The target is a bacterial DUF4258 domain-containing protein, with this sequence: MKAPKLGRQELLNRVSLALTTGEYRILPHARQRCSERDVSLPDIEVVLEQGHHVPRRDRYDERLFNWSYCFEGQSVDGMPLRVIVAFEGWMLVVTVVRLGGGLEG

The starting antibody Fv, numbered sequentially along each chain, is: VH: EVQLVESGGDLVKPGGSLKLSCAASRFDDDIVLESWVRQTPDKRLEWVATINTIENKTYYPDSVKGRFTISRDNAKNTLYLQMSSLRSEDTAMYYCARVGRLHKYYWGQGTSVTVSS VL: DVVMTQTPLSLPVSLGDQASISCRSSQSLLHEDSSTLLHWYLQKPGQSPKVLMYKVSKRESGVSDRFSGSGSGTDFTLKISRVEAEDLGVYFCSQFMFGLTTFGAGTKLELK

Predicted complex (target, then binder):
Amino acid sequence: MKAPKLGRQELLNRVSLALTTGEYRILPHARQRCSERDVSLPDIEVVLEQGHHVPRRDRYDERLFNWSYCFEGQSVDGMPLRVIVAFEGWMLVVTVVRLGGGLEG
Amino acid sequence: EVQLVESGGDLVKPGGSLKLSCAASRFDDDIVLESWVRQTPDKRLEWVATINTIENKTYYPDSVKGRFTISRDNAKNTLYLQMSSLRSEDTAMYYCARVGRLHKYYWGQGTSVTVSS
Amino acid sequence: DVVMTQTPLSLPVSLGDQASISCRSSQSLLHEDSSTLLHWYLQKPGQSPKVLMYKVSKRESGVSDRFSGSGSGTDFTLKISRVEAEDLGVYFCSQFMFGLTTFGAGTKLELK
Repeated sequence: MKAPKLGRQELLNRVSLALTTGEYRILPHARQRCSERDVSLPDIEVVLEQGHHVPRRDRYDERLFNWSYCFEGQSVDGMPLRVIVAFEGWMLVVTVVRLGGGLEG
Repeated sequence: EVQLVESGGDLVKPGGSLKLSCAASRFDDDIVLESWVRQTPDKRLEWVATINTIENKTYYPDSVKGRFTISRDNAKNTLYLQMSSLRSEDTAMYYCARVGRLHKYYWGQGTSVTVSS
Repeated sequence: DVVMTQTPLSLPVSLGDQASISCRSSQSLLHEDSSTLLHWYLQKPGQSPKVLMYKVSKRESGVSDRFSGSGSGTDFTLKISRVEAEDLGVYFCSQFMFGLTTFGAGTKLELK
């Protein structure tokens, strides 16, 4: 049985709660992408706080048995980023993509 | 601007009970955490309860666990603190506090609780 | 419980001075995957506390850039580059870990 997709308001509130309480983790793949793209924890947080939800890129993730949600915005220094999150109790940062310059992960 | 107004503070004897309320001036869907924080007469701040508005999880320090209960009435946009088995060390100004999206932090004006023989 | 220790407890200044307030935690607040939830509050005379800084170094909306926060692990600092009369009051640090919040005892910033 597939988990239901979160509505917009609940999604935004769960992201905010995770950032407020620190109850999130950066999964190994996302951490590797951050290292490769010189993306820091503050960069991820500012995109999730101040960026925007991109519903068309939301996907059901078969490995997580839950939905992943796409956020896009700018890093602290203005680098355009995409941050993919999911929820398994805690918020999980599944991957990070540096946009612009022709590179996407 | 959201304004928070606490009420229900009173003078009570040890062992007594009180229920504090915190009303918000307007409804705000963006609140994710709500807390009660007290300021004792020596001006120190002590957190006493938190409720997660998404999952309704509650948290308490050992000093009040089992004696205080935080709760919320979403329809009235009102936060409560039920206090029982009150002790003299519970004497304080009680503030409600809320944290919303974009790290908007709000504190009320406080309501005074005195526990004295 | 995590104990937060502030120094000094009283900080007399002249207007225009630089001021520095220390907050030390009894346990590391460093977390590999998430921000350190170390916050600063200012309580002006006769008022309730108001958040000033959050997550160590981020200023709340409307807070002057004269305020800066720094630190990691167990040692944190709030600096005011030029003290103005509106900055006087009591500064508290706080930490949040796993649903539990503790506050420092406060530092009173006051005129000499």

Every structure and outcome here is a model's prediction, and none has been checked by experiment.

We begin with light S35->K, and it ranks far lower than the starting design, our baseline. Light S35 sits in CDR-L1 and hydrogen-bonds to E45 on a target helix. You might expect lysine to turn that into a salt bridge, yet the variant has no reliable pose. Light K55 and K58 already pair with this glutamate, so another long, positive side chain may crowd the site.

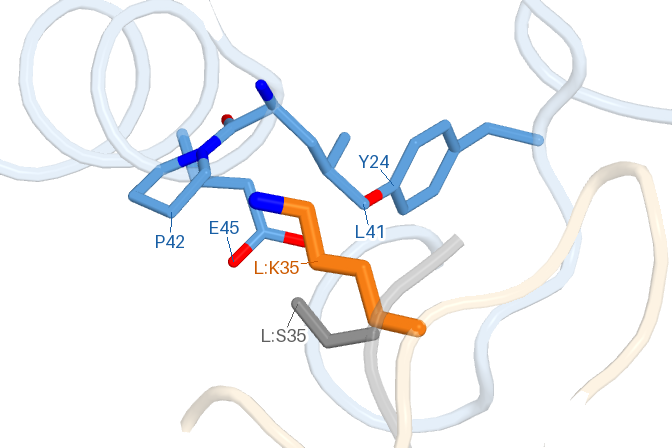
Light S35->K is overlaid on the baseline pose near target Y24, L41 and E45, with the old side chain gray, the new one orange and target residues blue. Only one of the repeated predictions is pictured each time, with dashes for its possible hydrogen bonds; only those that persist from model to model count as bonds in the text.

Now take heavy V32->Y and H103->Y together with light E32->T and S34->A. This variant scores far below the baseline. In the baseline, heavy V32 rests against target N13 and L17, and heavy H103 hydrogen-bonds to target E49. Light S34 bonds to the backbone of target G22, while light E32 only grazes target R31. Tyrosine may be too bulky for the valine's place, and alanine has no hydroxyl to offer, but without a trustworthy pose we cannot single out a cause.

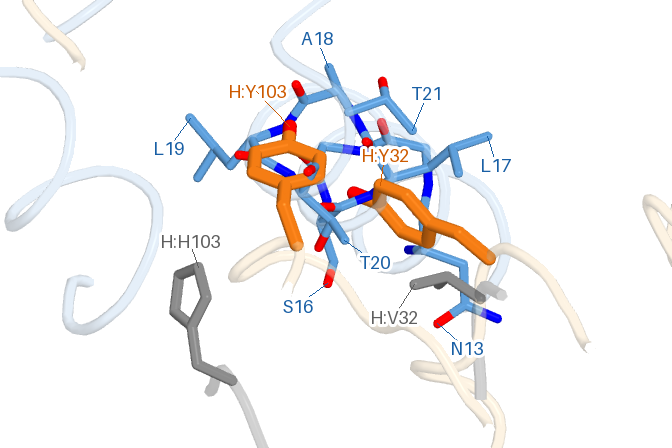
Heavy V32->Y and H103->Y appear on the baseline pose beside target N13 through T21.

Next come light E32->P, S35->T, L37->W and K58->R, a set that is expected to hurt badly. Light L37 normally lies against target T21, and light S35 and K58 both engage target E45. Threonine and arginine keep the chemistry of the residues they replace, but change their shape. Tryptophan needs much more room, and proline restricts the loop. Any of these could explain why the model cannot place the antibody with confidence.

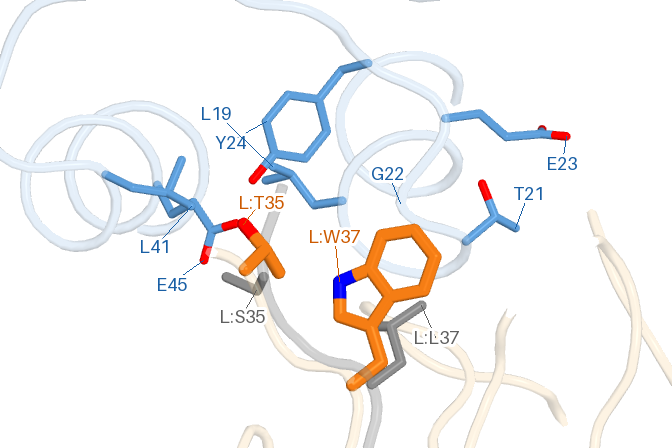
Light L37->W and S35->T are laid over the baseline pose, with target T21, Y24 and E45.

With heavy I54->D and Y59->P plus light D33->H and F96->W, the design ranks much lower. Heavy I54, in CDR-H2, covers target N13, R14 and L17, while light D33 forms a salt bridge with target R31. Light F96 touches target T21, and heavy Y59 just brushes target E23. No dependable pose emerges. Putting a charge against a leucine while removing an acid from an arginine is plausibly costly, though these mutations come as a package.

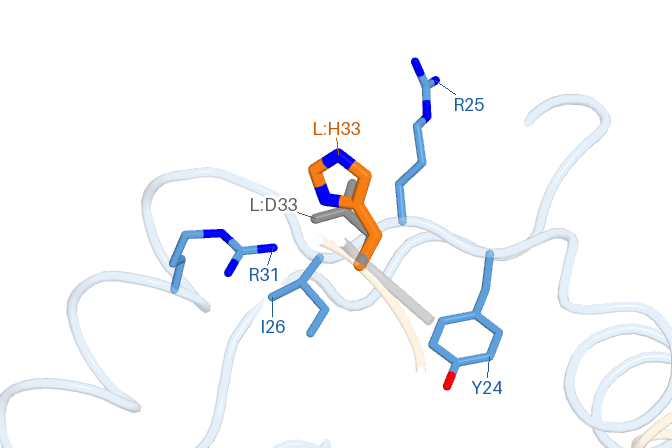
Light D33->H is superimposed on the baseline pose next to target R25, I26 and R31.

Let's turn to CDR-H1, where heavy D29->S scores above the baseline. The aspartate uses its backbone to hydrogen-bond to target N13. Serine keeps that bond, adds a backbone bond to target Q9, and settles against that glutamine. Elsewhere, heavy V99 loses contact with target T20. My reading is that a smaller, uncharged residue lets this loop sit closer to the helix. We carry the serine forward.

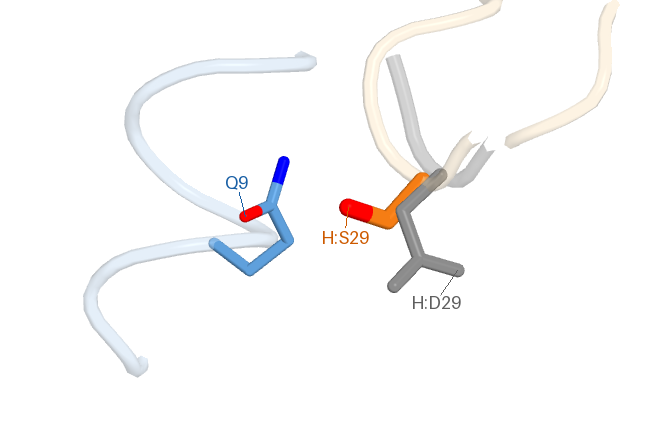
Heavy D29->S is shown with target Q9.

On that background, heavy I54->V with light F98->K is expected to help. Valine meets the same target residues as isoleucine, N13, R14 and L17, so a slightly smaller hydrophobic branch appears sufficient. Light 98, in CDR-L3, has no lasting contact with the target as either phenylalanine or lysine. The contacts don't account for the gain, and we cannot divide the credit. Both mutations join the baseline.

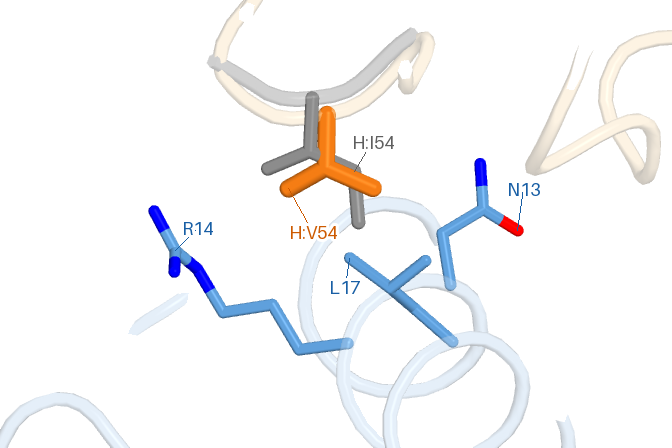
Heavy I54->V faces target N13, R14 and L17.

What about heavy S29->P? On its own, it ranks far lower. The serine's backbone bonds to target Q9 and N13, and with proline the model finds no convincing pose. Proline restricts backbone geometry, which may disturb the loop in this particular sequence, but we have no new contacts to test that idea against.

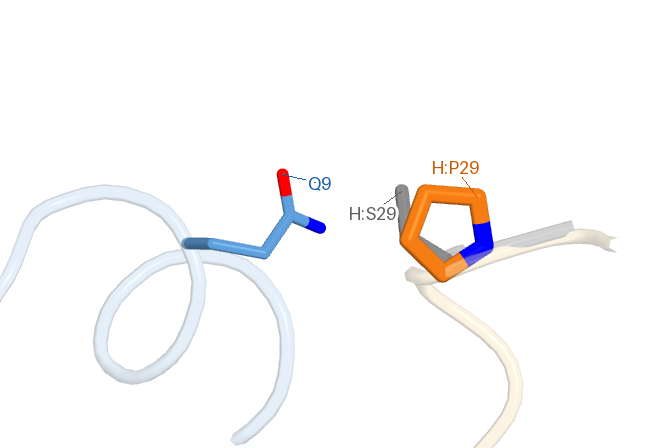
Heavy S29->P is overlaid on the baseline pose near target Q9.

Heavy L102->Y, in CDR-H3, scores well below the baseline. The leucine lies against target E49. Tyrosine hydrogen-bonds to that glutamate, reaches target E45, and makes a backbone-to-backbone bond with target L19. Locally that looks attractive, but the antibody shifts, and heavy S29 loses its hold on target Q9 and N13. The new contacts seem to come at the expense of more valuable ones, which is why we have to inspect the whole interface.

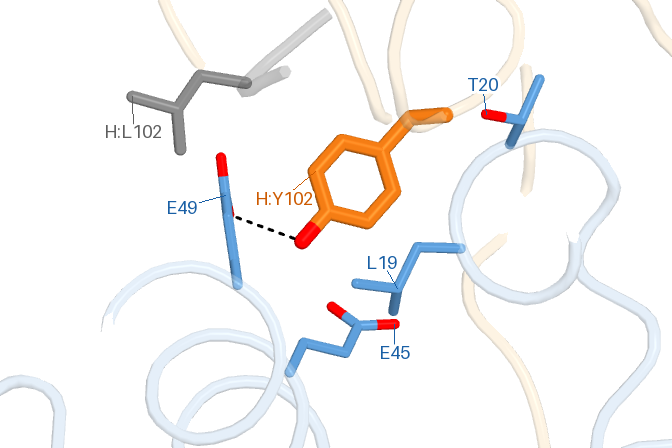
Heavy L102->Y is drawn with target L19, E45 and E49, the old binder laid onto the new pose.

Here is a conservative pair, heavy V32->I and light D33->E, and it is expected to hurt a great deal. Heavy V32 fits against target N13, S16 and L17. Light D33 lies along target R25 and I26 and pairs with target R31. Each mutation adds just one carbon, yet the pose becomes uncertain. At least one of these sites is probably sensitive to length.

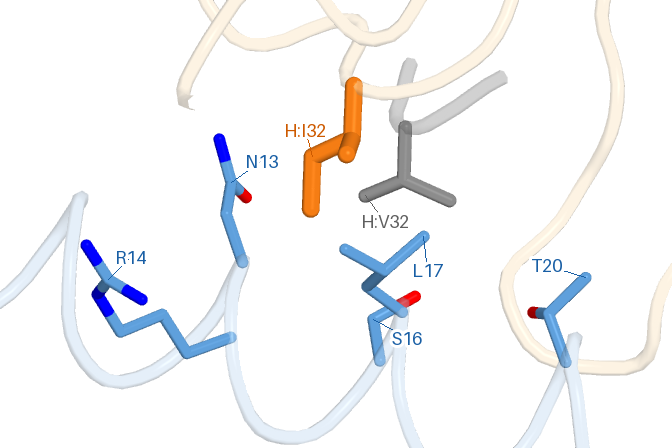
Heavy V32->I is placed on the baseline pose beside target N13, S16 and L17.

The variant with light S34->D ranks far below the baseline. Serine nestles against target G22 and Y24 and hydrogen-bonds to the glycine's backbone. Aspartate gives up these contacts and only skims target L41, while light K55 loses its salt bridge to target E49. A charged carboxylate likely suits this close approach to the target's backbone less well than a small, neutral side chain.

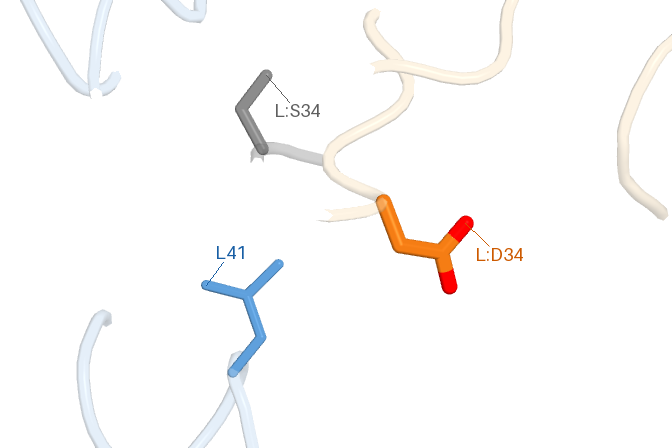
Light S34->D appears near target L41, with the old binder laid onto the new pose.

One residue over, light D33->T also scores far lower. Threonine is compact and polar, but it cannot replace the aspartate's salt bridge to target R31, and no reliable pose remains. Because this mutation comes alone, it is our clearest hint that the acid matters here, next to target R25 and R31.

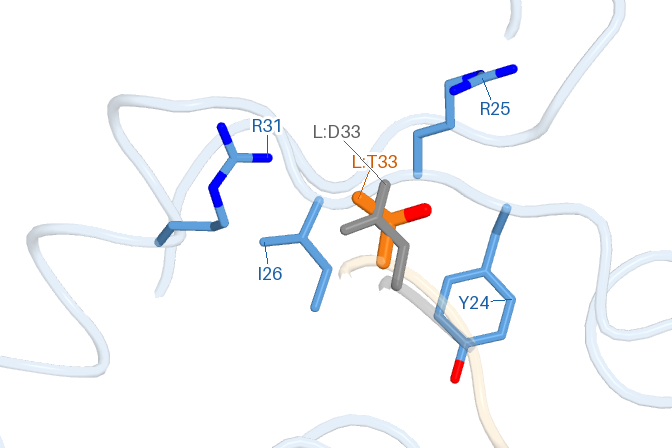
Light D33->T is shown alongside target R25, I26 and R31.

Heavy V32->E with heavy G100->E is expected to hurt substantially. Glutamate at heavy 32 hydrogen-bonds to target S16 and T20 and still touches L17, though it no longer rests on N13. Heavy 100 goes from grazing target S16 to having no consistent contact. Heavy R101 gains contact with target S16, but heavy S29 lets go of target Q9. Once again, new hydrogen bonds accompany a loss at the CDR-H1 anchor, and partly burying a charge may add to the cost.

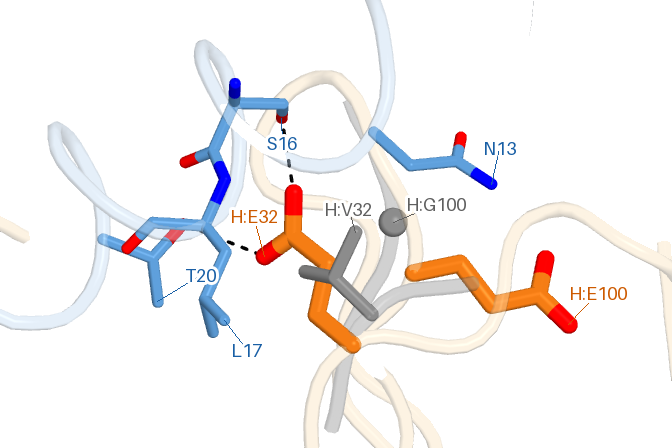
Heavy V32->E and G100->E are shown with target N13, S16, L17 and T20.

Back in CDR-H2, heavy V54->G ranks much lower than the baseline. Glycine removes the side chain that covers target N13, R14 and L17, and the model can no longer settle on a pose. Both isoleucine and valine serve here, so the site probably needs some hydrophobic bulk. Glycine may also loosen the loop.

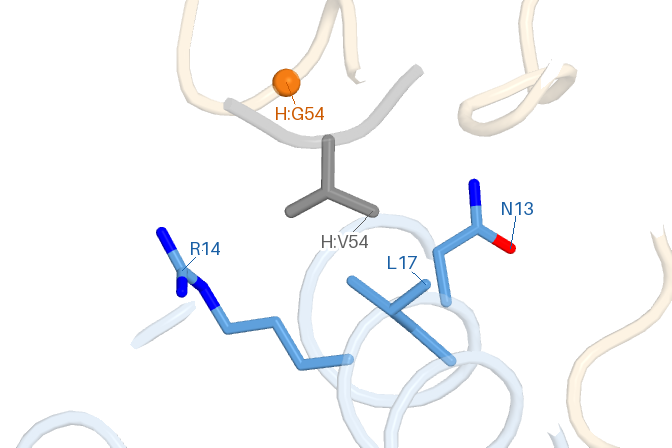
Heavy V54->G is superimposed on the baseline pose by target N13, R14 and L17.

Pair heavy V32->T with heavy L102->M, and the result scores far below the baseline. Threonine has nearly the shape of valine, but brings a hydroxyl to the patch around target L17. Methionine replaces the branched leucine beside target E49 with a more flexible chain. The pose is too uncertain to tell us whether polarity, flexibility or both are responsible.

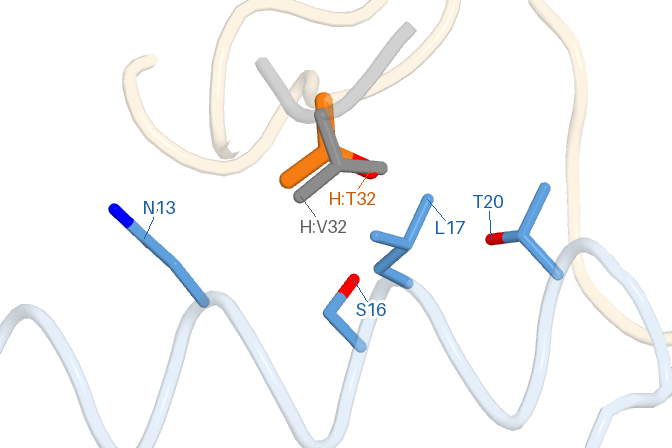
Heavy V32->T is shown against target N13, S16, L17 and T20.

Now consider heavy S29->A and V32->S with light E32->Y and F96->K, which together rank far lower. The heavy mutations shrink residues that meet the target helix at Q9, N13, S16 and L17. On the light chain, tyrosine replaces a marginal contact with target R31, and lysine replaces the ring lying on target T21. Lost nonpolar packing is a reasonable guess, although there is no credible pose to confirm it.

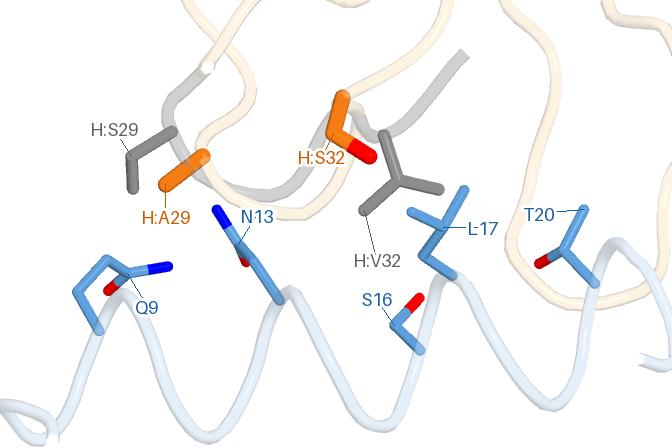
Heavy V32->S and S29->A are laid over the baseline pose near target Q9, N13 and L17.

The combination of heavy D30->E, L33->I and R101->L with light L37->F is expected to hurt severely. In the baseline, heavy D30 hydrogen-bonds to target Q9, and heavy R101 to the backbone of target E49. Heavy L33 and light L37 rest on target L17 and T21, respectively. Leucine's side chain cannot donate a hydrogen bond as arginine's can, and the other mutations alter reach or shape. The model offers no firm pose, so the cause stays open.

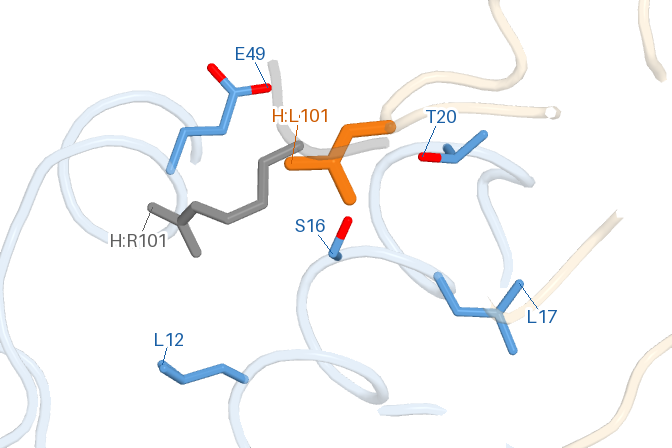
Heavy R101->L is overlaid on the baseline pose among target L12, S16, T20 and E49.

Next we have heavy S29->P and N52->D with light S34->T and L100->R, and this variant ranks higher than the baseline. Proline keeps the backbone bonds to target Q9 and N13 and still leans on Q9. Heavy D52 touches target L17 as the asparagine does. Light T34 stays against target G22 and Y24, without serine's hydrogen bond, and light 100 has no stable target contact before or after.

These contacts don't explain the improvement. Remember that the same proline ranks far lower by itself, so its effect seems to depend on the accompanying mutations, though we cannot say which. The whole set goes into the baseline.

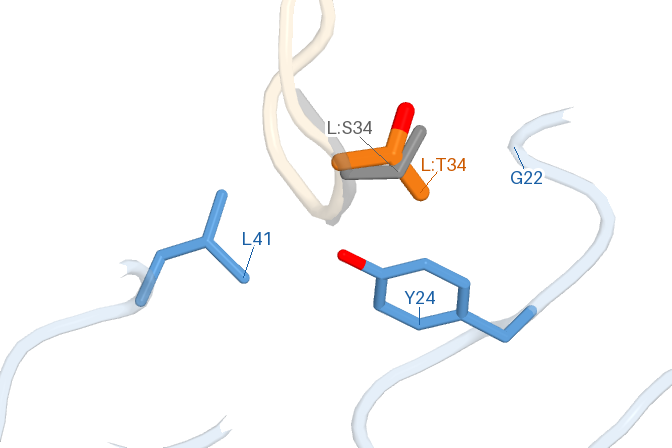
Light S34->T is drawn with target G22, Y24 and L41.

From there, heavy P29->L with heavy D30->E scores far lower. Both positions engage target Q9, and heavy 29 also bonds to target N13. The replacements are larger, and the model loses confidence in the pose. I would infer that this part of CDR-H1 has little spare room, though neither mutation is tested alone.

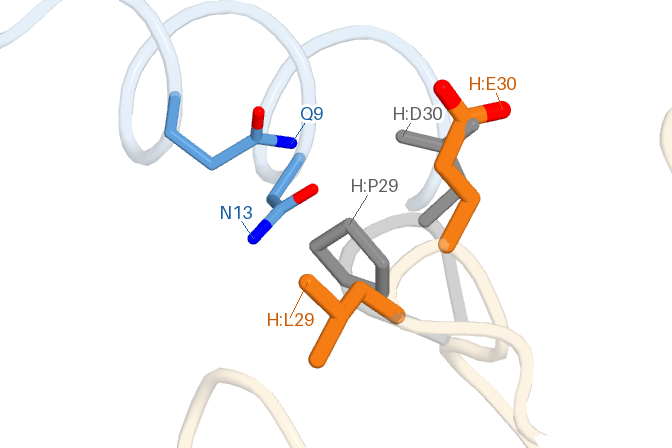
Heavy D30->E and P29->L are shown beside target Q9 and N13.

The best design overall therefore carries heavy D29->P, N52->D and I54->V, with light S34->T, F98->K and L100->R. It ranks far higher than the start, and its predicted interface is confident. Its sequence is: VH: EVQLVESGGDLVKPGGSLKLSCAASRFDPDIVLESWVRQTPDKRLEWVATIDTVENKTYYPDSVKGRFTISRDNAKNTLYLQMSSLRSEDTAMYYCARVGRLHKYYWGQGTSVTVSS VL: DVVMTQTPLSLPVSLGDQASISCRSSQSLLHEDTSTLLHWYLQKPGQSPKVLMYKVSKRESGVSDRFSGSGSGTDFTLKISRVEAEDLGVYFCSQFMKGRTTFGAGTKLELK

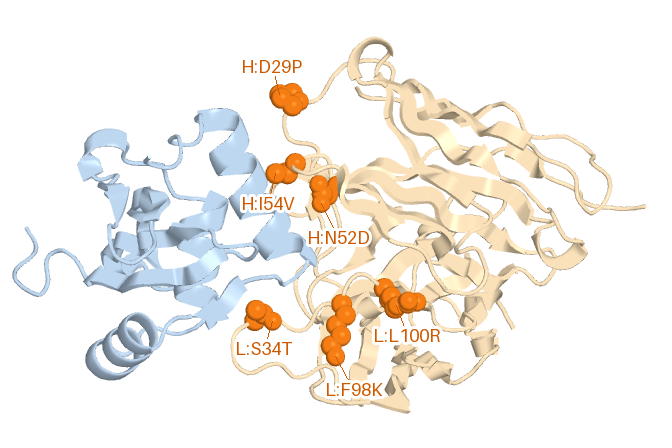
The final complex is shown with the target pale blue, the binder pale orange, and side chains that differ from the start as orange spheres.

So what does this target want? Along the helix carrying target Q9, N13 and L17, the predictions favor compact residues. At heavy 29, that means serine, or proline in the right company, with the backbone bonding to target Q9 and N13 and heavy D30 supporting it. Around target L17 they favor modest hydrophobic side chains: valine at heavy 32, leucine at heavy 33 and valine at heavy 54. Every variant that replaces heavy V32 ranks lower, although each carries other mutations too.

Near target T21, the favored design keeps light L37 and F96, with a small, neutral hydroxyl residue at light 34 against target G22 and Y24. It matches charges through light D33 with target R31, heavy E55 with target R14, and light K55 with target E45 and E49. Light S35 and heavy R101 and L102 complete the contacts around those glutamates.

The predictions argue against lysine at light 35, aspartate at light 34, threonine at light 33, glycine at heavy 54 and tyrosine at heavy 102. Above all, they favor preserving the fit across both chains over gaining a local hydrogen bond that pulls CDR-H1 away from the target.